# A nanobody against the RRM domain of G-rich sequence factor 1

The target is an RRM domain of mouse G-rich sequence factor 1.

Target sequence: GVVRLRGLPYSCNEKDIVDFFAGLNIVDITFVMDYRGRRKTGEAYVQFEEPEMANQALLKHREEIGNRYIEIFPSRR

Starting nanobody, numbered sequentially along the chain: QLQLVESGGGLVQAGGSMRLSCAASRNISSDIMGWHRQAPGKQRELVAKILRGSINYADSVKGRFTISRDNTKNTVYLQMNSLKVEDTAVYYCAAIDLELMELYWGQGTQVTVSS

Structure prediction before any mutation:
């Protein structure tokens, strides 16, 4: 189960994502970088161990990291 | 698109129970379904939401309210137990269509809890 995150602070790191999804087992996190590979764009893909964990992640749509609301979308990548 | 119709609200004494229903105009098995409420003079707040078997509750209702759904009837329920005067509000059914990422609301049903 994969979700796409949008609206992340560009300073957001893997620990922030793990803490945000506390209790859900993450297999992979991929931050979307600009075409030059220099800066995070504020999007990321998160793969969970089980589909149920992706459903739980989707329920966190518009919860905050820092002072930013995070949009969470279903994804295939 | 998607139409949502709430029912089951009314007047109830504190400590009582009430079950709200939300009938959807199409299959909702893949949608995020939820209940929100708006008390007089307050902003609308999340009460509960469900996606398939995954459920989230507001802290203020955890242990007292139960969200469930019957996909064969395209219906979502909110079982409210141990009601408090503070639970008095208009309760709204909401749906997020995950393909369109569109949010749909019902018209609301009044729940009044008297002491």
């Amino acid at each position: 189960g994969v979700v796409r995150l949008r609206g992340l602070p560009y300073s957001c790191n893997e620990k922030d994502i793990v803490d945000f999804f506390a209790g859900l087992n993450i297999v992979d996190i991929t931050f979307v970088m600009d075409y030059r590979g220099r800066r995070k764009t504020g999007e990321a893909y998160v793969q969970f161990e089980e589909p149920e964990m992706a459903n739980q992640a989707l329920l966190k749509h518009r919860e905050e990291i820092g002072n930013r609301y995070i949009e969470i979308f279903p994804s295939r990548r | 698109q998607l139409q949502l119709v709430e029912s089951g609200g009314g007047l109830v004494q504190a400590g009582g129970s009430m079950r709200l229903s939300c009938a959807a105009s199409r299959n909702i098995s893949s949608d995020i379904m939820g209940w929100h409420r708006q008390a007089p003079g307050k902003q609308r707040e999340l009460v509960a939401k469900i996606l398939r078997g995954s459920i989230n509750y507001a802290d203020s209702v955890k242990g007292r309210f139960t969200i469930s759904r019957d996909n064969t009837k395209n219906t979502v329920y909110l079982q409210m137990n141990s009601l408090k005067v503070e639970d008095t509000a208009v309760y709204y059914c909401a749906a997020i269509d995950l393909e369109l990422m569109e949010l749909y609301w019902g018209q609301g049903t009044q729940v009044t809890v008297s002491s």

Every structure and every effect on binding described here is a computed prediction, not a measurement.

## 1. I50K

The first candidate puts lysine in place of I50 in the binder's CDR2. The starting design has no reliable placement on the target, so the isoleucine has no assignable partners. The modelled interface deteriorates, and the starting design remains the incumbent. The candidate's placement is also uncertain, leaving no contacts to explain the result.

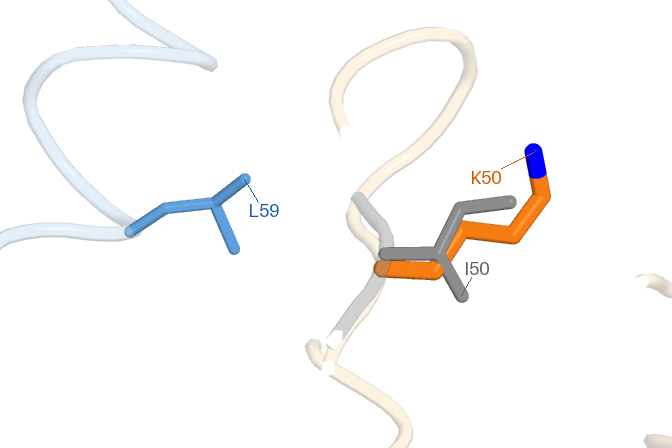
I50K is shown with target L59, with the old side chain in gray, the new one in orange and the target residue in blue. Here and below, any dashes link polar atoms that lie close in one sampled model; the text counts only contacts that most of the models share.

## 2. L51Y, S54A and M101R

Two replacements in CDR2, L51Y and S54A, accompany M101R in CDR3. None of the old residues has dependable contacts. The modelled interface improves, and this candidate becomes the incumbent.

The binder now adopts a defined position. Its Y51 rests against target N55, L58 and L59, and its A54 against N55, Q56 and L59 of the same helix. Binder R101 meets target F73, although it lies near the similarly charged R6. A broad ring and a small methyl group plausibly complement the helix surface, but no single replacement can be given the credit.

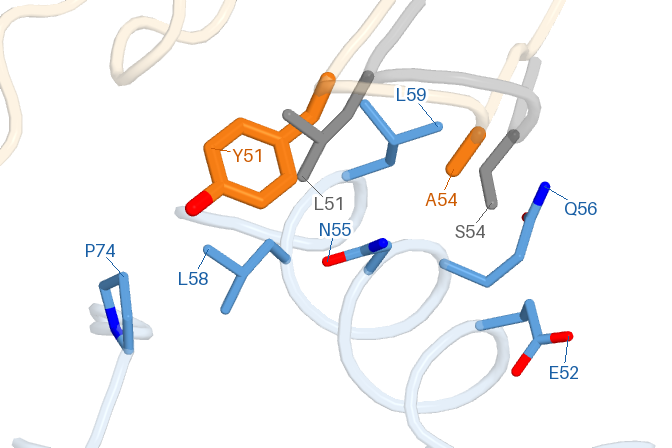
S54A and L51Y are shown with target E52, N55, Q56, L58, L59 and P74.

## 3. L103D

Aspartate replaces L103, a CDR3 residue with no persistent target contact. The modelled interface improves greatly, and L103D is carried forward. Binder D103 forms a salt bridge with R62 on a target strand. The likely gain comes from turning an idle hydrophobic side chain into a partner for a nearby positive charge.

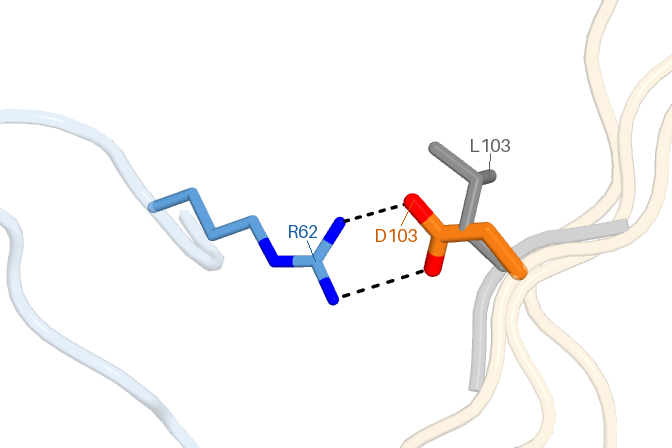
L103D is shown with target R62.

## 4. R101M

This candidate restores the starting methionine at binder position 101, where arginine lies against target R6 and F73, close to the positive charges of R4 and R6. The modelled interface deteriorates, so R101 stays.

Methionine touches target H61 and F73, while binder L98 loses its contact with F73. Removing a repulsive charge is evidently not enough, perhaps because the neighboring packing suffers.

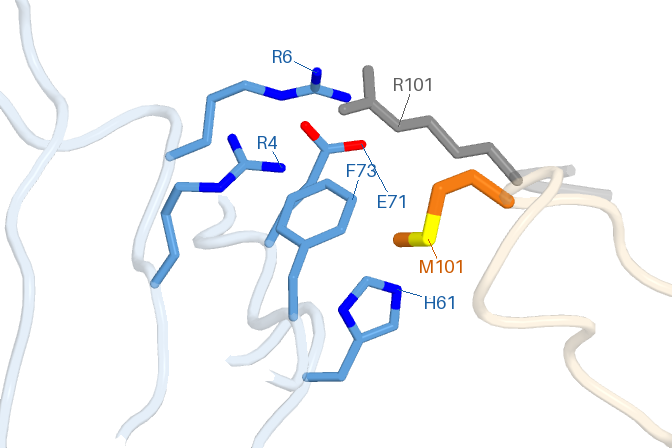
R101M is shown with target R4, R6, H61, E71 and F73.

## 5. I96Y

In CDR3, I96 sits against target H61 and is replaced by tyrosine. The result is a deterioration of the modelled interface. Y96 keeps the contact and adds a hydrogen bond to H61, but binder I32 parts from target H61 and binder L98 from target F73. The new bond seems not to repay the disturbance around it.

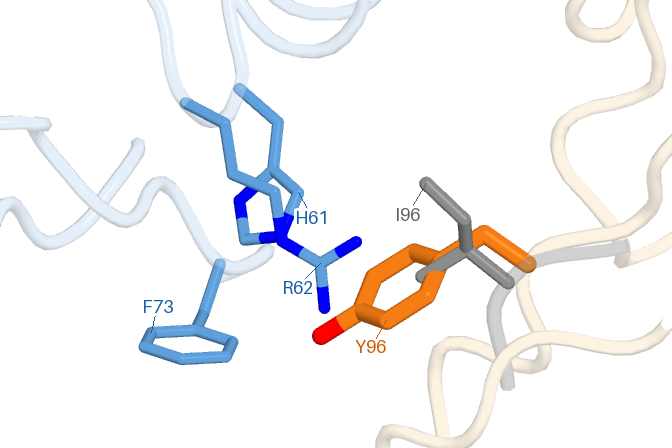
I96Y is shown with target H61, R62 and F73.

## 6. R52Y, A54T and R101Y

Binder R52, which touches target N55, becomes tyrosine, as does R101, which touches target R6 and F73. Threonine replaces A54, which nestles among target N55, Q56 and L59 and makes a backbone hydrogen bond to target E52. The modelled interface deteriorates sharply.

Y52 finds no lasting partner, T54 keeps the helix contacts without the hydrogen bond, and Y101 meets target F73 and hydrogen-bonds to R4. Binder I32 shifts from target H61 to L58, and binder L98 leaves F73. The damage cannot be apportioned among the three replacements.

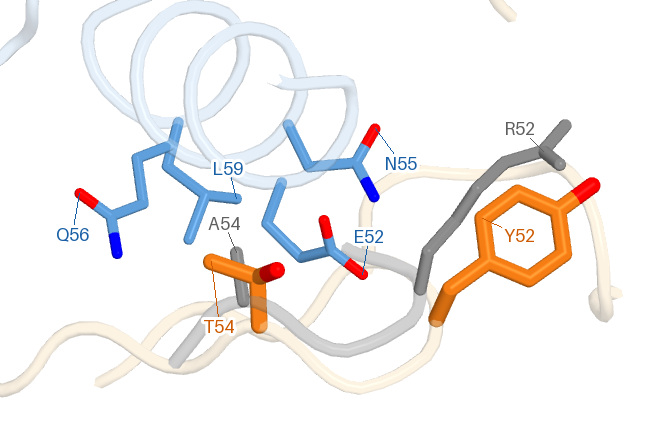
A54T and R52Y are shown with target E52, N55, Q56 and L59.

## 7. K49F

Phenylalanine replaces K49 of CDR2, which lies along target L59 and hydrogen-bonds to its backbone. A large deterioration of the modelled interface follows.

F49 still touches L59, but its ring cannot donate the hydrogen bond, which is probably the main cost. Binder R52 also loses target N55. A new salt bridge between binder R101 and target E71 does not compensate.

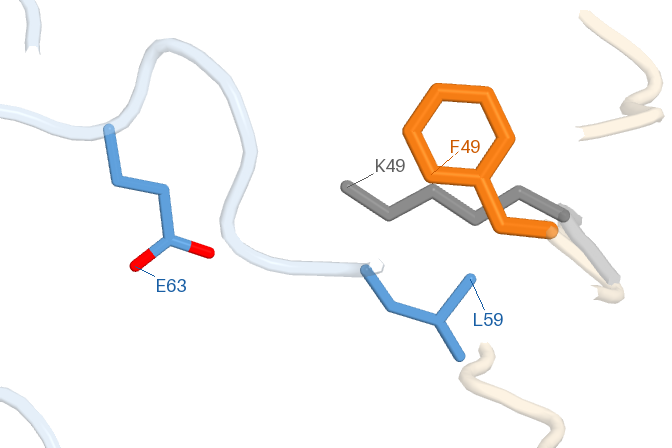
K49F is shown with target L59 and E63.

## 8. L98F

The CDR3 residue L98, in contact with target H61, F73 and P74, becomes phenylalanine. The modelled interface deteriorates. The ring retains F73 and P74 but meets target L58 instead of H61, and binder I32 also loses H61. Although the site accepts hydrophobic groups, it appears to fit leucine better than a larger, flat ring.

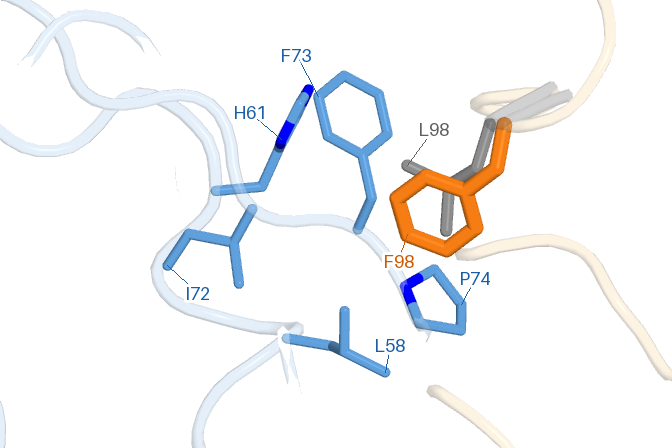
L98F is shown with target L58, H61, I72, F73 and P74.

## 9. G53T, N56A and I96V

Two replacements affect CDR2 residues at the margin: G53 grazes target E52, and N56 grazes target L59. The third shortens I96, which rests on target H61. Together they make the modelled interface deteriorate.

Binder T53 gains a hydrogen bond to target E52, while A56 and V96 keep much the same contacts as their predecessors. Binder R52 loses target N55. Replacing the flexible glycine beside it may alter the loop, but this candidate does not isolate that effect.

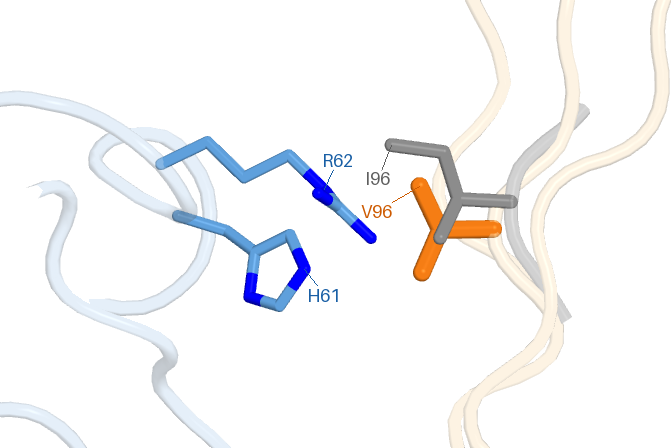
I96V is shown with target H61 and R62.

## 10. K49R, I50L and A54S

All three replacements are conservative and lie in CDR2. K49 hydrogen-bonds to the backbone of target L59, I50 only brushes L59, and A54 contacts target E52, N55, Q56 and L59. The modelled interface deteriorates markedly.

R49 bonds to the backbone of both L59 and H61, but S54 loses L59 and the hydrogen bond to E52. Binder I32, R52 and L98 give up target H61, N55 and F73, respectively, while binder I32 and N56 pick up target L58 and L59. The pattern suggests a less favorable seating of the binder, with no one replacement clearly responsible.

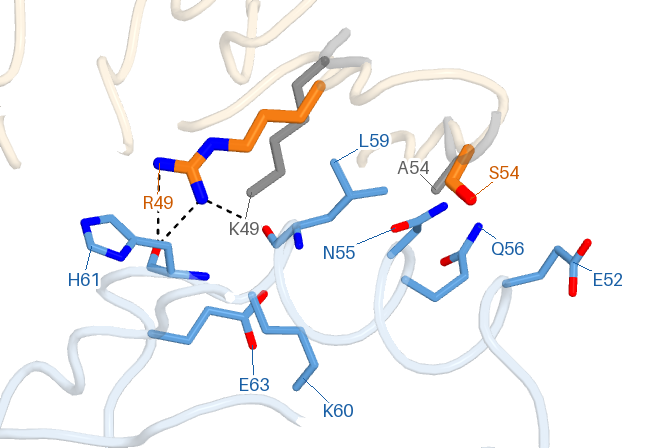
A54S and K49R are shown with target E52, N55, Q56, L59, K60, H61 and E63.

## 11. D103R

Arginine reverses the charge of binder D103, the salt-bridge partner of target R62. The modelled interface deteriorates severely. R103 now places a positive charge beside R62, exchanging attraction for likely repulsion. Taken with L103D, this supports a preference for negative charge at this position.

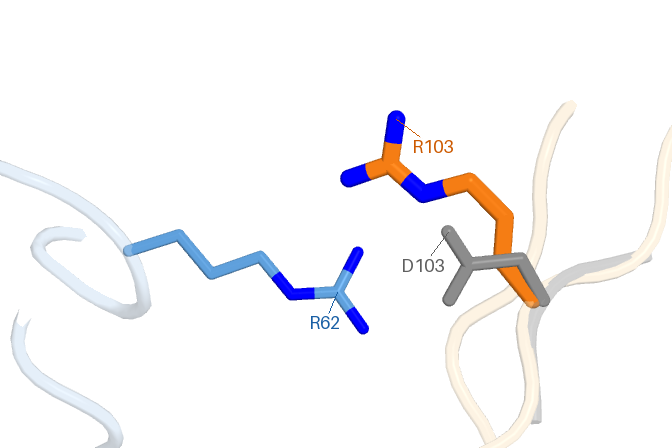
D103R is shown with target R62.

## 12. R101E

Glutamate reverses the charge of binder R101, which touches target R6 and F73 and lies near the positive charges of R4 and R6. The modelled interface improves, and the candidate takes over as the incumbent.

E101 forms a salt bridge with R6 and still rests on F73. It comes close to the negative target E71, but the attraction apparently outweighs that cost. Unlike methionine, glutamate supplies a complementary charge as well as methylene groups for packing.

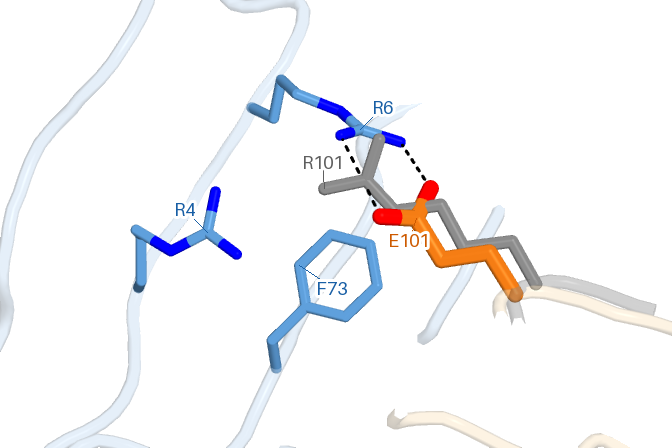
R101E is shown with target R4, R6 and F73.

## 13. I96L

In the new incumbent, binder I96 only skims target H61 and R62. With its isomer leucine in that place, the modelled interface deteriorates strongly.

L96 presses on H61, binder K49 gains a hydrogen bond to that residue's backbone, and binder E101 gains a salt bridge with target R4. However, binder I32 moves from target H61 to L58, and binder R52 and L98 lose target N55 and F73. Moving a branch point may be enough to unsettle the surrounding fit.

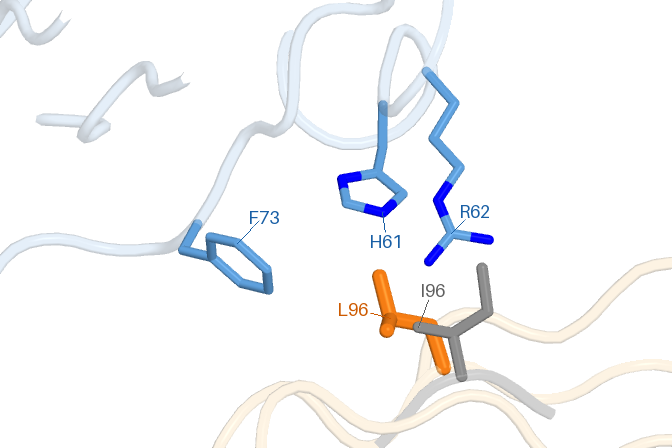
I96L is shown with target H61, R62 and F73.

## 14. G53L, L98F and D103R

This candidate changes binder G53, which lightly touches target N55; L98, which lies on target F73 and P74; and D103, which pairs with target R62. The modelled interface shows a large deterioration.

L53 has no stable contact. F98 adds target L58, binder I32 loses target H61, and R103 faces the like charge of R62. L98F and D103R were each unfavorable alone and probably remain so, which leaves the effect of G53L unknown.

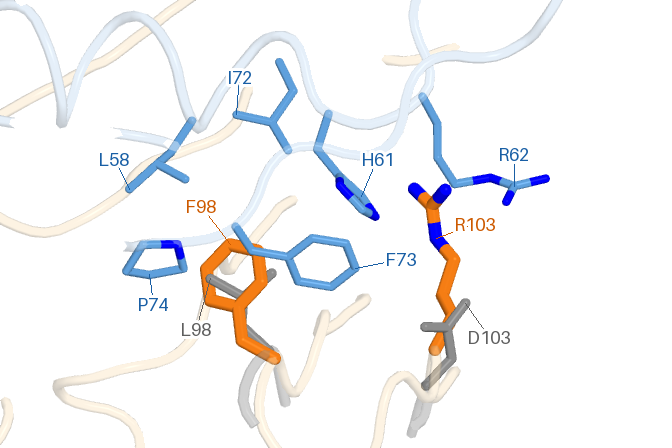
L98F and D103R are shown with target L58, H61, R62, I72, F73 and P74.

## 15. I96Y

Tyrosine again replaces binder I96, now with E101 present and the isoleucine just reaching target H61 and R62. The modelled interface deteriorates here too. Y96 makes fuller contact with both, yet binder I32 and L98 again lose target H61 and F73. The recurrence suggests that the ring disturbs its neighbors whichever charge occupies position 101.

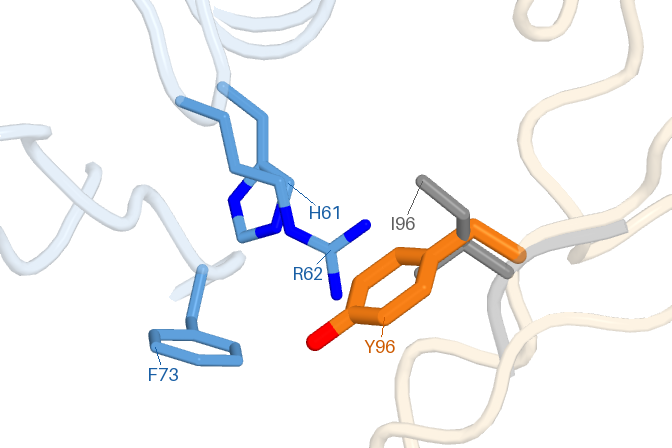
I96Y is shown with target H61, R62 and F73.

## 16. K49V, Y51D and E101D

Valine replaces binder K49, the hydrogen-bond donor to target L59. Aspartates replace Y51, which covers target N55, L58 and L59, and E101, which engages target R6 and F73. The modelled interface deteriorates drastically.

The binder can no longer be placed reliably, so no new contacts can be read. A lost donor, a charge facing two leucines and a shorter reach toward R6 are all plausible causes, but they cannot be separated.

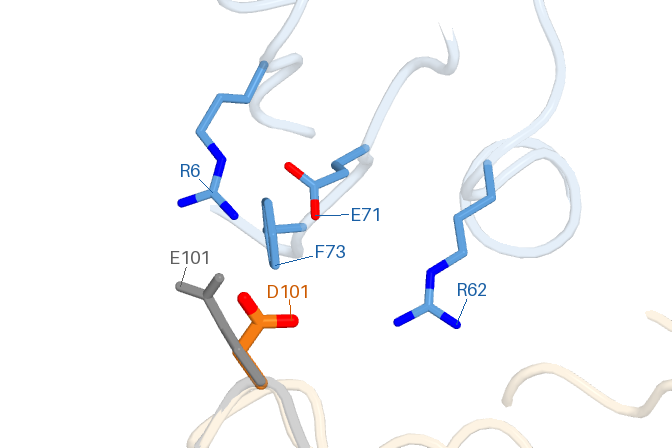
E101D is shown with target R6, R62, E71 and F73, with the candidate overlaid on the incumbent's pose.

## 17. I32T

In CDR1, I32 leans on target H61 and is replaced by the smaller, more polar threonine. The modelled interface deteriorates steeply.

T32 makes only glancing contact with target L59, and binder L98 loses target F73. Binder E101 gains a salt bridge with target R4 and escapes E71, but these electrostatic benefits seem too small to offset the lost packing.

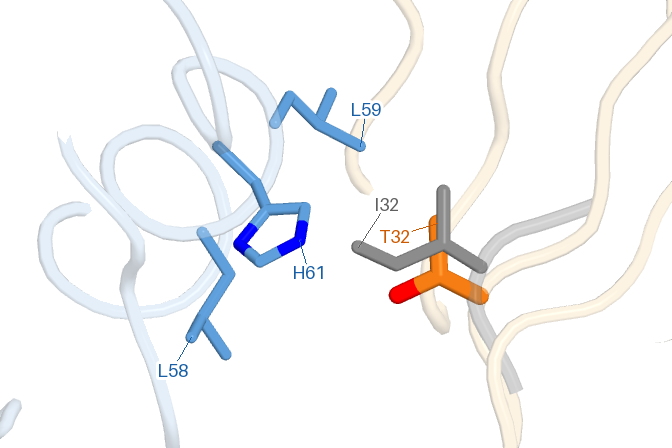
I32T is shown with target L58, L59 and H61.

## 18. L98V

Valine shortens binder L98, which spans target F73 and P74. The modelled interface deteriorates by a wide margin. V98 reaches P74 but no longer F73. Since phenylalanine is also unfavorable, leucine probably offers the length needed to touch both without excess bulk.

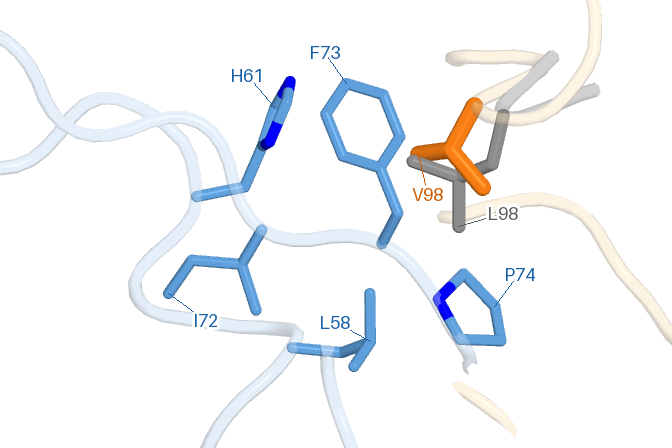
L98V is shown with target L58, H61, I72, F73 and P74.

## 19. I96E

Glutamate replaces binder I96 at the fringe of target H61 and R62. The modelled interface deteriorates greatly. E96 remains in marginal contact and forms no salt bridge with R62, while binder I32 and L98 lose target H61 and F73. A charged group seems a poor substitute for isoleucine in supporting these hydrophobic residues.

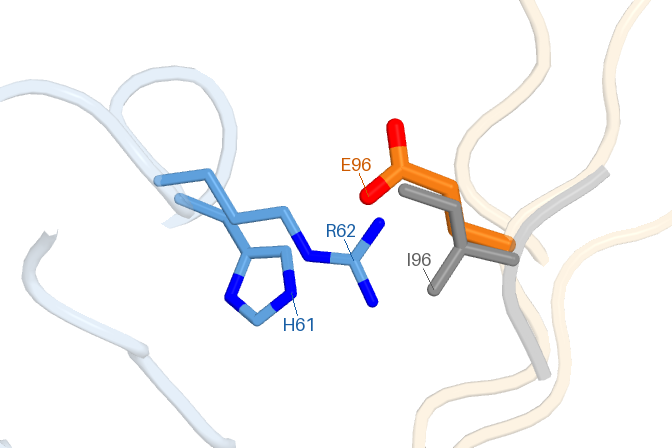
I96E is shown with target H61 and R62.

## The final design and what the target asks of a binder

The best design is candidate 12, which carries L51Y, S54A, M101E and L103D relative to the start. Its modelled interface is greatly improved and is predicted with confidence.

Final sequence: QLQLVESGGGLVQAGGSMRLSCAASRNISSDIMGWHRQAPGKQRELVAKIYRGAINYADSVKGRFTISRDNTKNTVYLQMNSLKVEDTAVYYCAAIDLELEEDYWGQGTQVTVSS

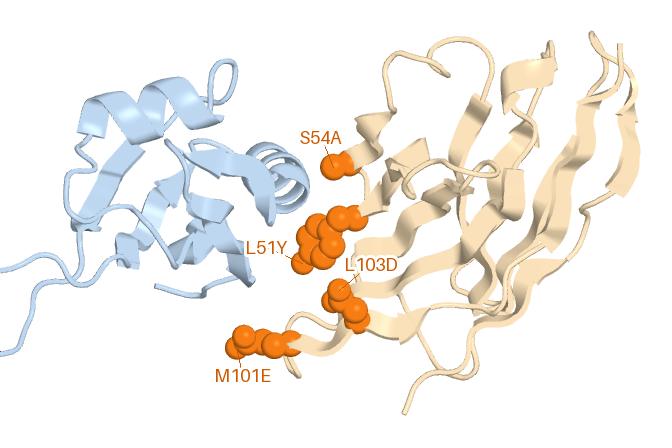
The final complex is shown with the target in pale blue, the binder in pale orange and the side chains that differ from the start as orange spheres.

Along the target helix from N55 to L59, the predictions favor a closely fitted CDR2. Binder K49 donates a hydrogen bond to the L59 backbone, aromatic Y51 and small A54 cover the helix, and R52 touches N55. The evidence for lysine comes from a single replacement, whereas the other three positions were changed only in combinations.

Around target H61, F73 and P74, they favor aliphatic side chains of particular shapes: binder I32 against H61, and L98 across F73 and P74. Isoleucine is also preferred at binder position 96, where it makes little direct contact and may instead support its neighbors.

Opposite the target's arginines, they favor acidic CDR3 residues, with E101 pairing with R6 and D103 with R62. They disfavor positive charge at those two binder positions, phenylalanine at 49, threonine at 32, and changes of size or branching at 96 and 98. An added hydrogen bond or salt bridge is not predicted to help when established packing is lost along with it.